# Fitting an antibody to a RecD-like DNA helicase

This site on an ATP-dependent RecD-like DNA helicase mixes positively charged arginines with aromatic and aliphatic side chains. The chemical problem is to cover the nonpolar surface without stripping water from charges that then have no partner.

Target sequence: MIAAQKNSRPAATSFICVLRRAAFVAPNSFYQVLYVQVLEAPFAKKQAEITVVGRFGQLKVGQAYRFIGYWQTRARFGNQFRAVDYQEVREDLHGQE

Starting antibody Fv: VH: QVQLVESGGGVVQPGRSLRLSCAASGFSLSIIEVHWVRQAPGKGLEWVAVIDVFGGEKYSVDSVKGRFTISRDNSKNTLFLQMNSLRAEDTAVYYCAKGLGYFLDNDAFDVWGQGTTVTVSS VL: QSVLTQPPSVSAAPGQKVTISCSGSSSNIGKYAVSWYQQLPGTAPKLLIYDNDERLSGIPDRFSGSKSGTSTTLGITGLQTGDEADYYCGTEDDSIKGVVFGGGTKLTVL

A model of the two together, with the target as the first chain:
């Protein structure tokens, strides 16, 4: 018997963006809905606005992040990027003033 | 613990109105969506309506549009379904059903109430 | 008639395996995550499978889900008489902007 073939999620992807707003932060949970603006992504132009959902620690508006995850869609809410991991992206500080 | 309790069902004549309530405990309606789903006697499940958590776009199955209005009172953690112009085909057990995750996460229903019965009989 | 199509009934002997199919379209199953529900007689529905193939905590691994294209399947192995119930698939749908269910499948364990 051949096992039923699973329709898997798309392969994980990542992008770099600036956090513009935490639109929703669930009480007593790390779940958040973020609006971000793309700096560098394989699927969107720089400056594109994207909704990111996931579980995050305390994030800072104006800070750059790399989010790793998948696209998902909901009939009433359209497309969101579901992050399963993230990292802060810091500007290099040059030794000059 | 998470619990949903429906109330307000009864026997009514066609053209009359009923208002159903769904009391939620163990979670907040302000952050997790709860839907109305009904089941006619001997028939399958039919999704009826949802109101989103932000105040709130309302969505419903076509057969009840213009007649049923979903609403909520977050201070009482209670969801409502106002059913006007009732018809024989609205006869069903009415359940409220909780979304598995937060509103953008998943629409699967992990907690259901016991249901309240609405009978529309002429 | 329901938006998602399930066989009205299936049957198998205790210990056997059964599958329950659910067919939809590109505007529902082909696009959105699928869930499966068990309804024992006289009770509210109970979630078994969400996100196509994830079991809810506490559901035995003899229940499984899969999706291919616009179709989804619930598999049940090691059938027990307590599995006798109605089973429903569910997913989101573009046209109603809400949830649609299959018509239900009555499982009889003989």
């Amino acid at each position: 018997m051949i096992a039923a073939q699973k329709n898997s999620r798309p392969a994980a992807t990542s992008f770099i963006c600036v956090l513009r707003r935490a639109a929703f932060v669930a009480p007593n949970s790390f779940y958040q809905v973020l609006y971000v603006q793309v700096l560098e992504a394989p699927f969107a132009k720089k400056q594109a606005e994207i909704t990111v959902v996931g579980r995050f620690g305390q994030l800072k508006v104006g800070q750059a992040y790399r989010f790793i995850g998948y696209w998902q869609t909901r009939a009433r809410f359209g497309n969101q990027f579901r992050a399963v991991d993230y990292q802060e992206v810091r500007e290099d500080l040059h030794g000059q003033e | 613990q998470v619990q949903l309790v429906e109330s307000g069902g009864g026997v009514v004549q066609p053209g009359r109105s009923l208002r159903l309530s769904c009391a939620a405990s163990g979670f907040s309606l302000s952050i997790i969506e709860v839907h109305w789903v009904r089941q006619a006697p001997g028939k399958g499940l039919e999704w009826v309506a949802v109101i989103d958590v932000f105040g709130g776009e309302k969505y419903s199955v076509d057969s009840v549009k213009g007649r049923f209005t979903i609403s909520r009172d977050n201070s009482k953690n209670t969801l409502f379904l106002q059913m006007n112009s009732l018809r024989a085909e609205d006869t069903a057990v009415y359940y409220c059903a909780k979304g598995l995750g937060y509103f953008l996460d998943n629409d699967a229903f992990d907690v259901w109430g016991q249901g309240t019965t609405v009978t529309v009989s002429s | 008639q329901s938006v998602l199509t399930q066989p009205p009934s299936v049957s198998a002997a205790p210990g056997q395996k059964v599958t329950i199919s659910c067919s939809g379209s590109s505007s529902n199953i082909g696009k959105y995550a699928v869930s499966w529900y068990q309804q024992l007689p006289g009770t509210a529905p109970k979630l078994l499978i969400y996100d196509n193939d994830e079991r809810l905590s506490g559901i035995p691994d003899r229940f499984s889900g899969s999706k291919s294209g616009t179709s989804t399947t619930l598999g049940i192995t090691g059938l027990q008489t307590g599995d006798e119930a109605d089973y429903y698939c569910g997913t989101e749908d573009d046209s109603i902007k809400g949830v649609v269910f299959g018509g239900g499948t009555k499982l009889t364990v003989l």

Binder residues carry H: for the heavy chain or L: for the light chain, and target residues have no prefix. Numbering is sequential along each chain. Structures and outcomes alike are computed, with binding judged from modelled complexes rather than measured. Each trial modifies the working design, the best so far, and is compared with it.

## Trial 1: H:E33Y and H:Y102L

Q: H:E33 in CDR-H1 forms a salt bridge with R76, and H:Y102 in CDR-H3 rests against A26, S29 and Y31. What happens when they become tyrosine and leucine?

A: The variant comes out far behind in the prediction and is dropped. No reliable pose emerges. Losing the charge pair, the ring or both may be responsible.

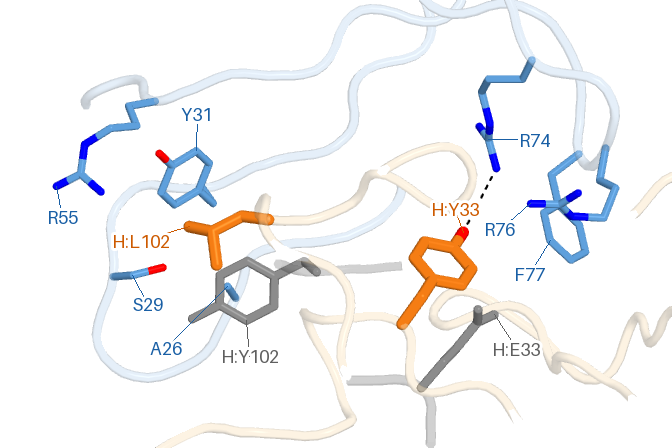
H:Y102L and H:E33Y near A26, S29, Y31 and R76, with old side chains gray, new ones orange and target residues blue. The close-ups each come from a single predicted structure, whose polar contacts are dashed; the text counts only contacts that most of the models share.

## Trial 2: H:N106E

Q: H:N106 in CDR-H3 only grazes R74. How does glutamate fare here?

A: It scores far below the working design, and the binder cannot be placed with confidence. The contacts do not explain this, but a nearby arginine evidently does not guarantee that an acid helps.

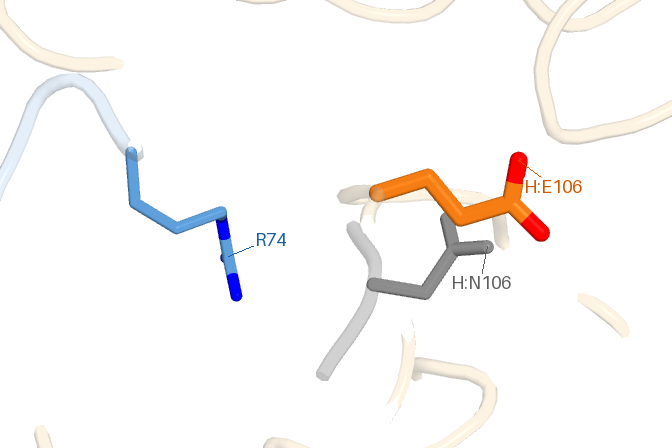
H:N106E beside R74, overlaid on the working design's pose.

## Trial 3: H:H35D, H:Y102I and L:D51Q

Q: H:H35 in CDR-H1 brushes R76, H:Y102 covers A26, S29 and Y31, and L:D51 in CDR-L2 pairs with R9. What do aspartate, isoleucine and glutamine do in their places?

A: They are predicted to destabilize the complex greatly and are discarded. Without a dependable structure, the altered charges and missing ring all remain possible causes.

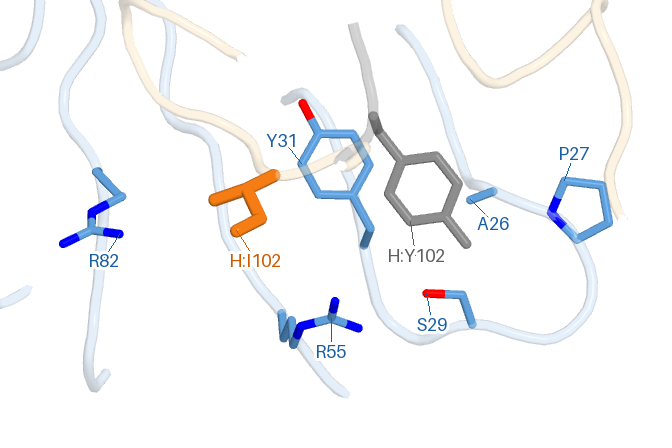
H:Y102I near A26, S29 and Y31, overlaid on the working design's pose.

## Trial 4: H:E33W

Q: H:E33 pairs with R76. What follows from changing it alone to tryptophan?

A: The predicted effect is strongly negative, so glutamate stays. The pose is again uncertain. Aromatic rings can stack on arginine, but this result, like trial 1, suggests that a bulky ring cannot replace this salt bridge.

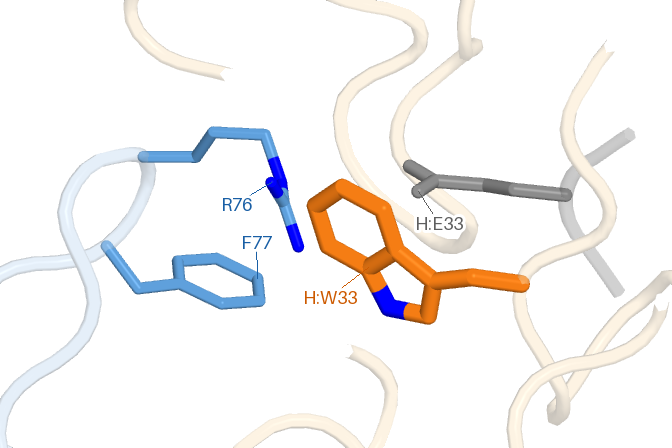
H:E33W with R76 and F77.

## Trial 5: H:F103Y and H:L104G

Q: In CDR-H3, H:F103 contacts F24, V33 and F77, and H:L104 contacts V33, V53 and F77. How do tyrosine and glycine compare?

A: The pair scores below the working design and is dropped. Both residues make backbone hydrogen bonds, but tyrosine keeps only F77 as a packing partner and glycine keeps none. Uncovering the hydrophobic patch is the likely cost.

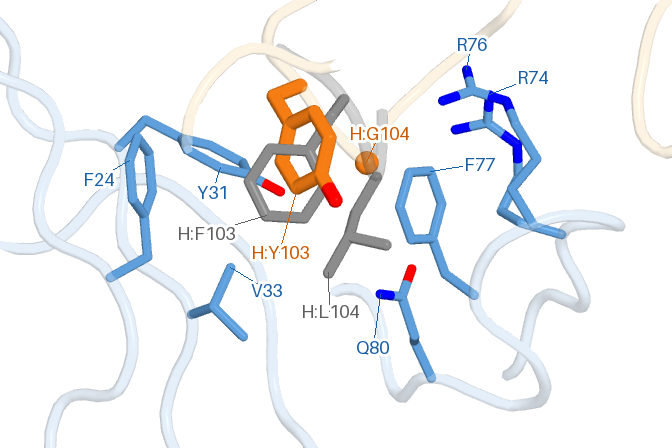
H:F103Y and H:L104G near F24, Y31, V33 and F77.

## Trial 6: L:E92M

Q: L:E92 in CDR-L3 forms a salt bridge with R74 and a hydrogen bond to the backbone of A75, lying against both. What does methionine change?

A: The variant falls far behind in the prediction, with no trustworthy pose. Methionine has similar reach but no carboxylate, so it presumably forfeits both polar interactions.

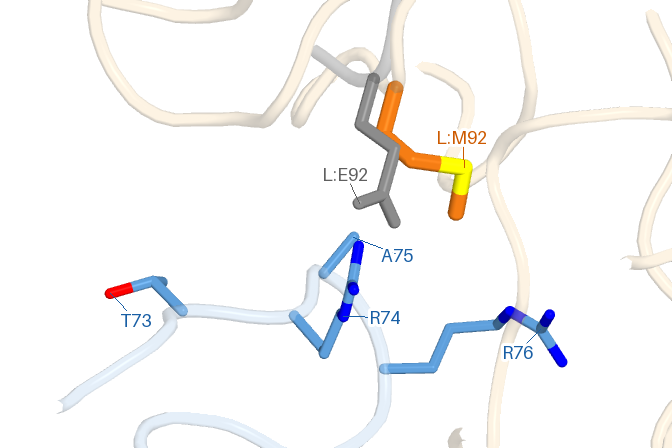
L:E92M with T73, R74, A75 and R76.

## Trial 7: H:D105E

Q: H:D105 in CDR-H3 makes only faint contact with Y31, Q72 and R74. What does lengthening it to glutamate do?

A: The mutation is predicted to stabilize the complex and enters the working design. H:E105 forms a salt bridge with R55, lies against Y31 and makes backbone hydrogen bonds with Y31 and R82. Nearby, H:F103 switches its backbone hydrogen bond from R74 to Y31, and H:L104 reaches Q80. The extra methylene probably brings the same charge within range of R55.

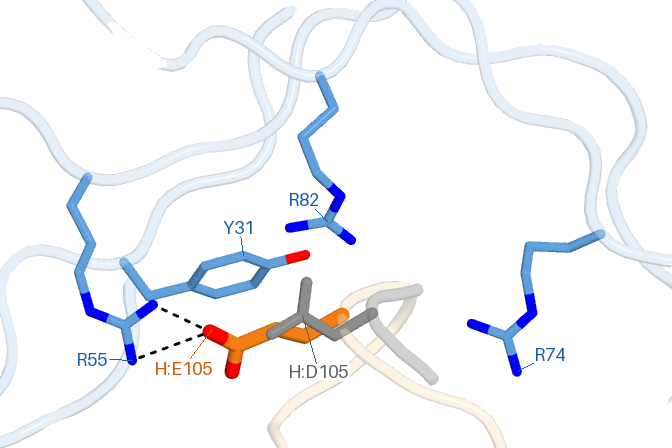
H:D105E among Y31, R55, R74 and R82.

## Trial 8: H:G99A and H:L104M

Q: H:G99 in CDR-H3 has no lasting target contact, while H:L104 touches V33, V53, F77 and Q80. How do alanine and methionine fare?

A: They come out ahead in the prediction, and both are kept. Alanine still makes no steady contact, and methionine retains V33 and F77. H:D107 gains salt bridges with R74 and R76, although some packing on F24 and V33 is lost elsewhere. A shift in loop shape may explain the gain, and either mutation could cause it.

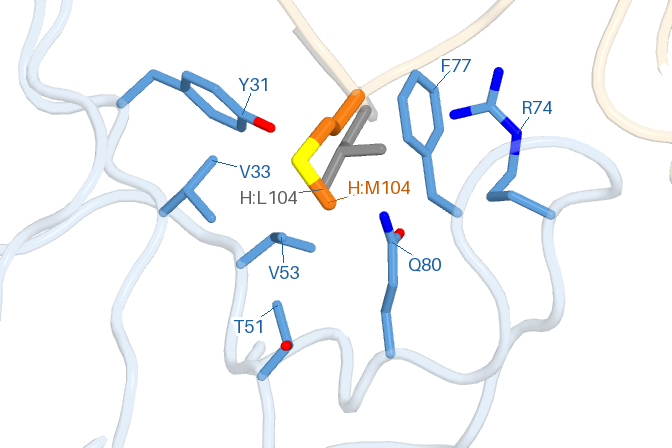
H:L104M near V33, V53, F77 and Q80.

## Trial 9: H:V53I and H:N106S

Q: H:V53 in CDR-H2 skims F24, as H:N106 does R74. What comes of isoleucine and serine?

A: The predicted effect is about neutral, and neither is adopted. Isoleucine and H:Y102 now press against F24, while serine stays at the fringe of R74. Added contact need not improve predicted binding.

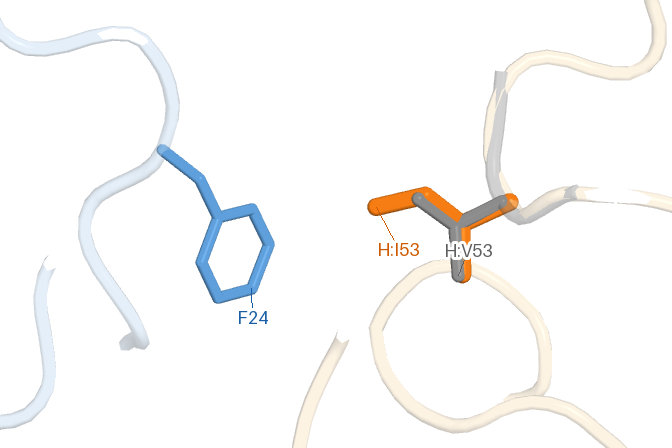
H:V53I beside F24.

## Trial 10: L:D93L

Q: L:D93 in CDR-L3 lightly touches A75. What happens with leucine?

A: It scores about level with the working design, which stays unchanged. Leucine is just as peripheral, suggesting that this acid contributes little, unlike its neighbour L:E92.

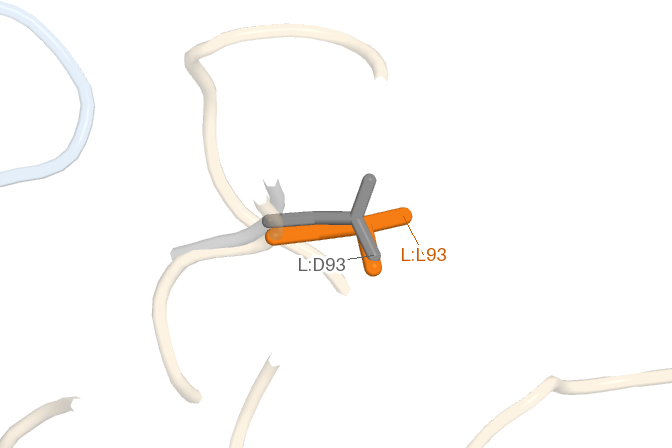
L:D93L, with no target residue near enough to draw.

## Trial 11: H:E105D, H:N106Y and L:Y32D

Q: H:E105 engages Y31 and R55, H:N106 grazes R74, and L:Y32 in CDR-L1 lies along T73, R74 and A75. What if they become aspartate, tyrosine and aspartate?

A: The variant comes out behind in the prediction and is set aside. H:D105 pairs with R82 instead of R55, H:Y106 leans on R82, and H:D52 gains a salt bridge with R76, but L:D32 hardly reaches the target. The new contacts apparently do not repay the loss of the R55 bridge and the light-chain ring.

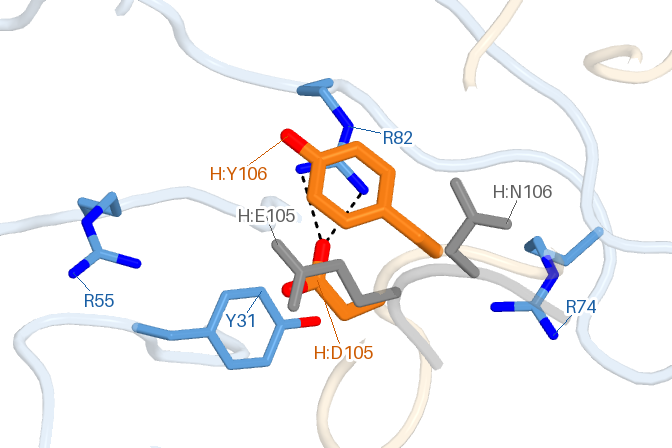
H:E105D and H:N106Y with Y31, R55, R74 and R82.

## Trial 12: H:Y102F, L:D51Y and L:E92D

Q: H:Y102 covers A26, S29 and Y31, L:D51 now pairs with R82, and L:E92 holds R74 and A75. How do phenylalanine, tyrosine and aspartate compare?

A: Together they score far below the working design. H:F102 keeps only Y31, and L:Y51 trades the salt bridge for contact with R9. L:D92 preserves both polar interactions but loses packing against R74. Any of these losses could contribute.

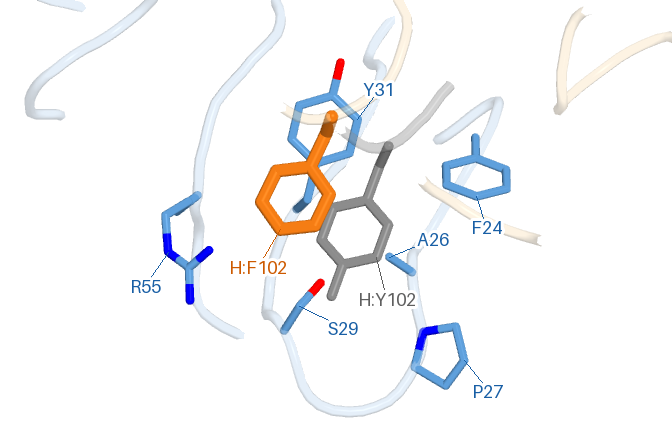
H:Y102F near F24, A26, S29 and Y31.

## Trial 13: H:I31L, H:Y59W and H:F103W

Q: H:I31 in CDR-H1 touches F24 and P27, H:Y59 in CDR-H2 rests on R76, and H:F103 contacts F24 and F77. What do leucine and two tryptophans do?

A: The predicted effect is positive, and all three join the working design. Each keeps its predecessor's partners, and H:W103 also reaches V33. H:Y102 regains F24, and L:K31 meets T73. The larger ring may fill the hydrophobic patch better, though no mutation here is tested alone.

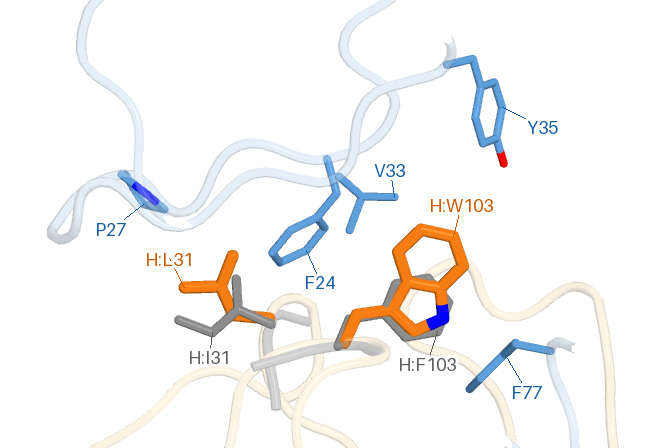
H:F103W and H:I31L with F24, P27, V33 and F77.

## Trial 14: H:Y102Q

Q: H:Y102 now spans F24, A26, S29 and Y31. What is the effect of glutamine?

A: It is predicted to destabilize the complex, so tyrosine stays. Glutamine hydrogen-bonds to S29 and touches Y31 but gives up F24 and A26. Broad coverage seems to matter more here than the new hydrogen bond.

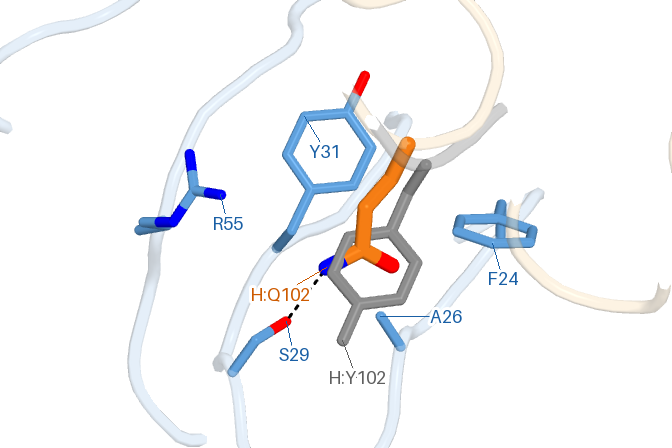
H:Y102Q with F24, A26, S29 and Y31.

## Trial 15: H:E33S, H:E105Y and L:G30S

Q: H:E33 pairs with R76 and H:E105 with R55, while L:G30 in CDR-L1 has no consistent partner. How do serine, tyrosine and serine fare?

A: The combination scores below the working design and is dropped. H:S33 scarcely reaches R76, H:Y105 lies against Y31 and R82, and L:S30 gains nothing. The lost salt bridges are the likely cause.

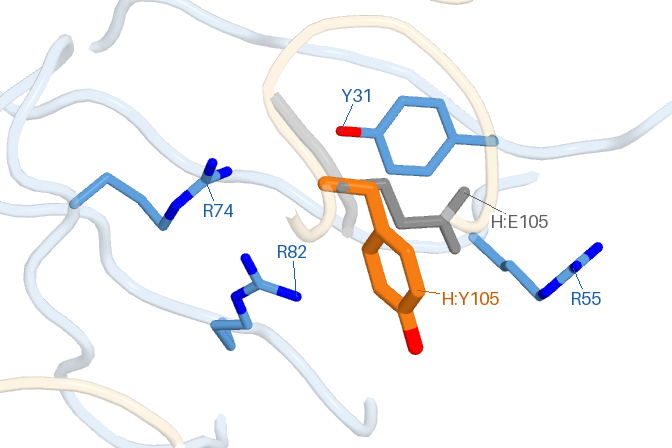
H:E105Y among Y31, R55, R74 and R82.

## Trial 16: H:Y102F, H:M104P and H:E105D

Q: H:Y102 covers F24, A26, S29 and Y31, H:M104 touches V33 and F77, and H:E105 engages Y31, R55 and R82. What follows from phenylalanine, proline and aspartate?

A: The predicted effect is strongly negative, and none is kept. H:F102 loses F24, H:P104 loses V33, and H:D105 leaves Y31 and again pairs with R82 instead of R55. Proline may also constrain the loop, but the individual effects cannot be separated.

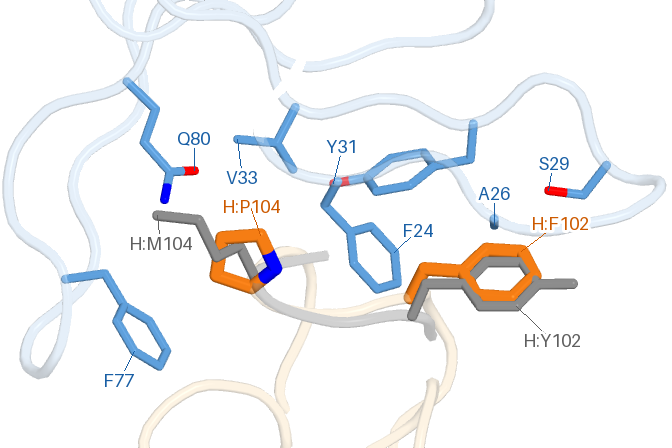
H:M104P and H:Y102F near F24, Y31, V33 and F77.

## The resulting design

The best design comes from trial 13 and scores far above the start, with a confidently predicted interface. It carries H:I31L, H:Y59W, H:G99A, H:F103W, H:L104M and H:D105E, and its light chain is unchanged.

Final sequence: VH: QVQLVESGGGVVQPGRSLRLSCAASGFSLSLIEVHWVRQAPGKGLEWVAVIDVFGGEKWSVDSVKGRFTISRDNSKNTLFLQMNSLRAEDTAVYYCAKALGYWMENDAFDVWGQGTTVTVSS VL: QSVLTQPPSVSAAPGQKVTISCSGSSSNIGKYAVSWYQQLPGTAPKLLIYDNDERLSGIPDRFSGSKSGTSTTLGITGLQTGDEADYYCGTEDDSIKGVVFGGGTKLTVL

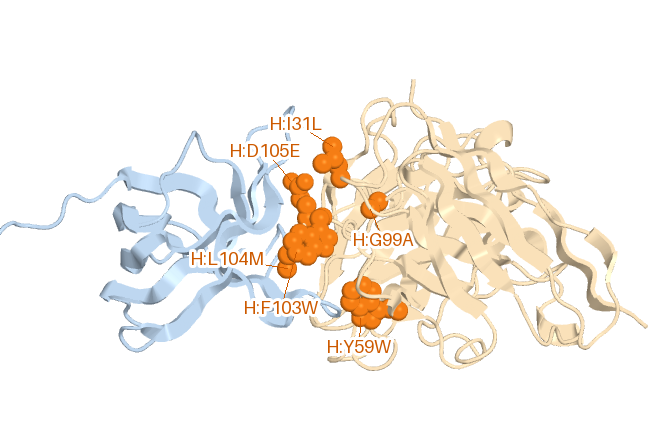
The whole final complex, with the target pale blue, the binder pale orange and side chains that differ from the start as orange spheres.

## What this target wants from a binder

The predictions favor large side chains over the nonpolar surface. H:W103 and H:M104 together cover F24, V33 and F77, H:Y102 extends across A26, S29 and Y31, and H:L31 meets F24 and P27. The rings of H:W59 and L:Y32 lie against the stretch from T73 to R76.

They also favor acids that reach particular arginines: H:E33 for R76, L:E92 for R74 and H:E105 for R55, with H:D107 bridging R74 and R76. Length counts as well as charge, since glutamate at H:105 scores above aspartate.

The predictions argue against replacing those glutamates with neutral residues, adding glutamate at H:106 or giving up the tyrosine at H:102. Glycine or proline at H:104 and aspartate at L:32 also look unfavorable, although that evidence comes only from combined mutations.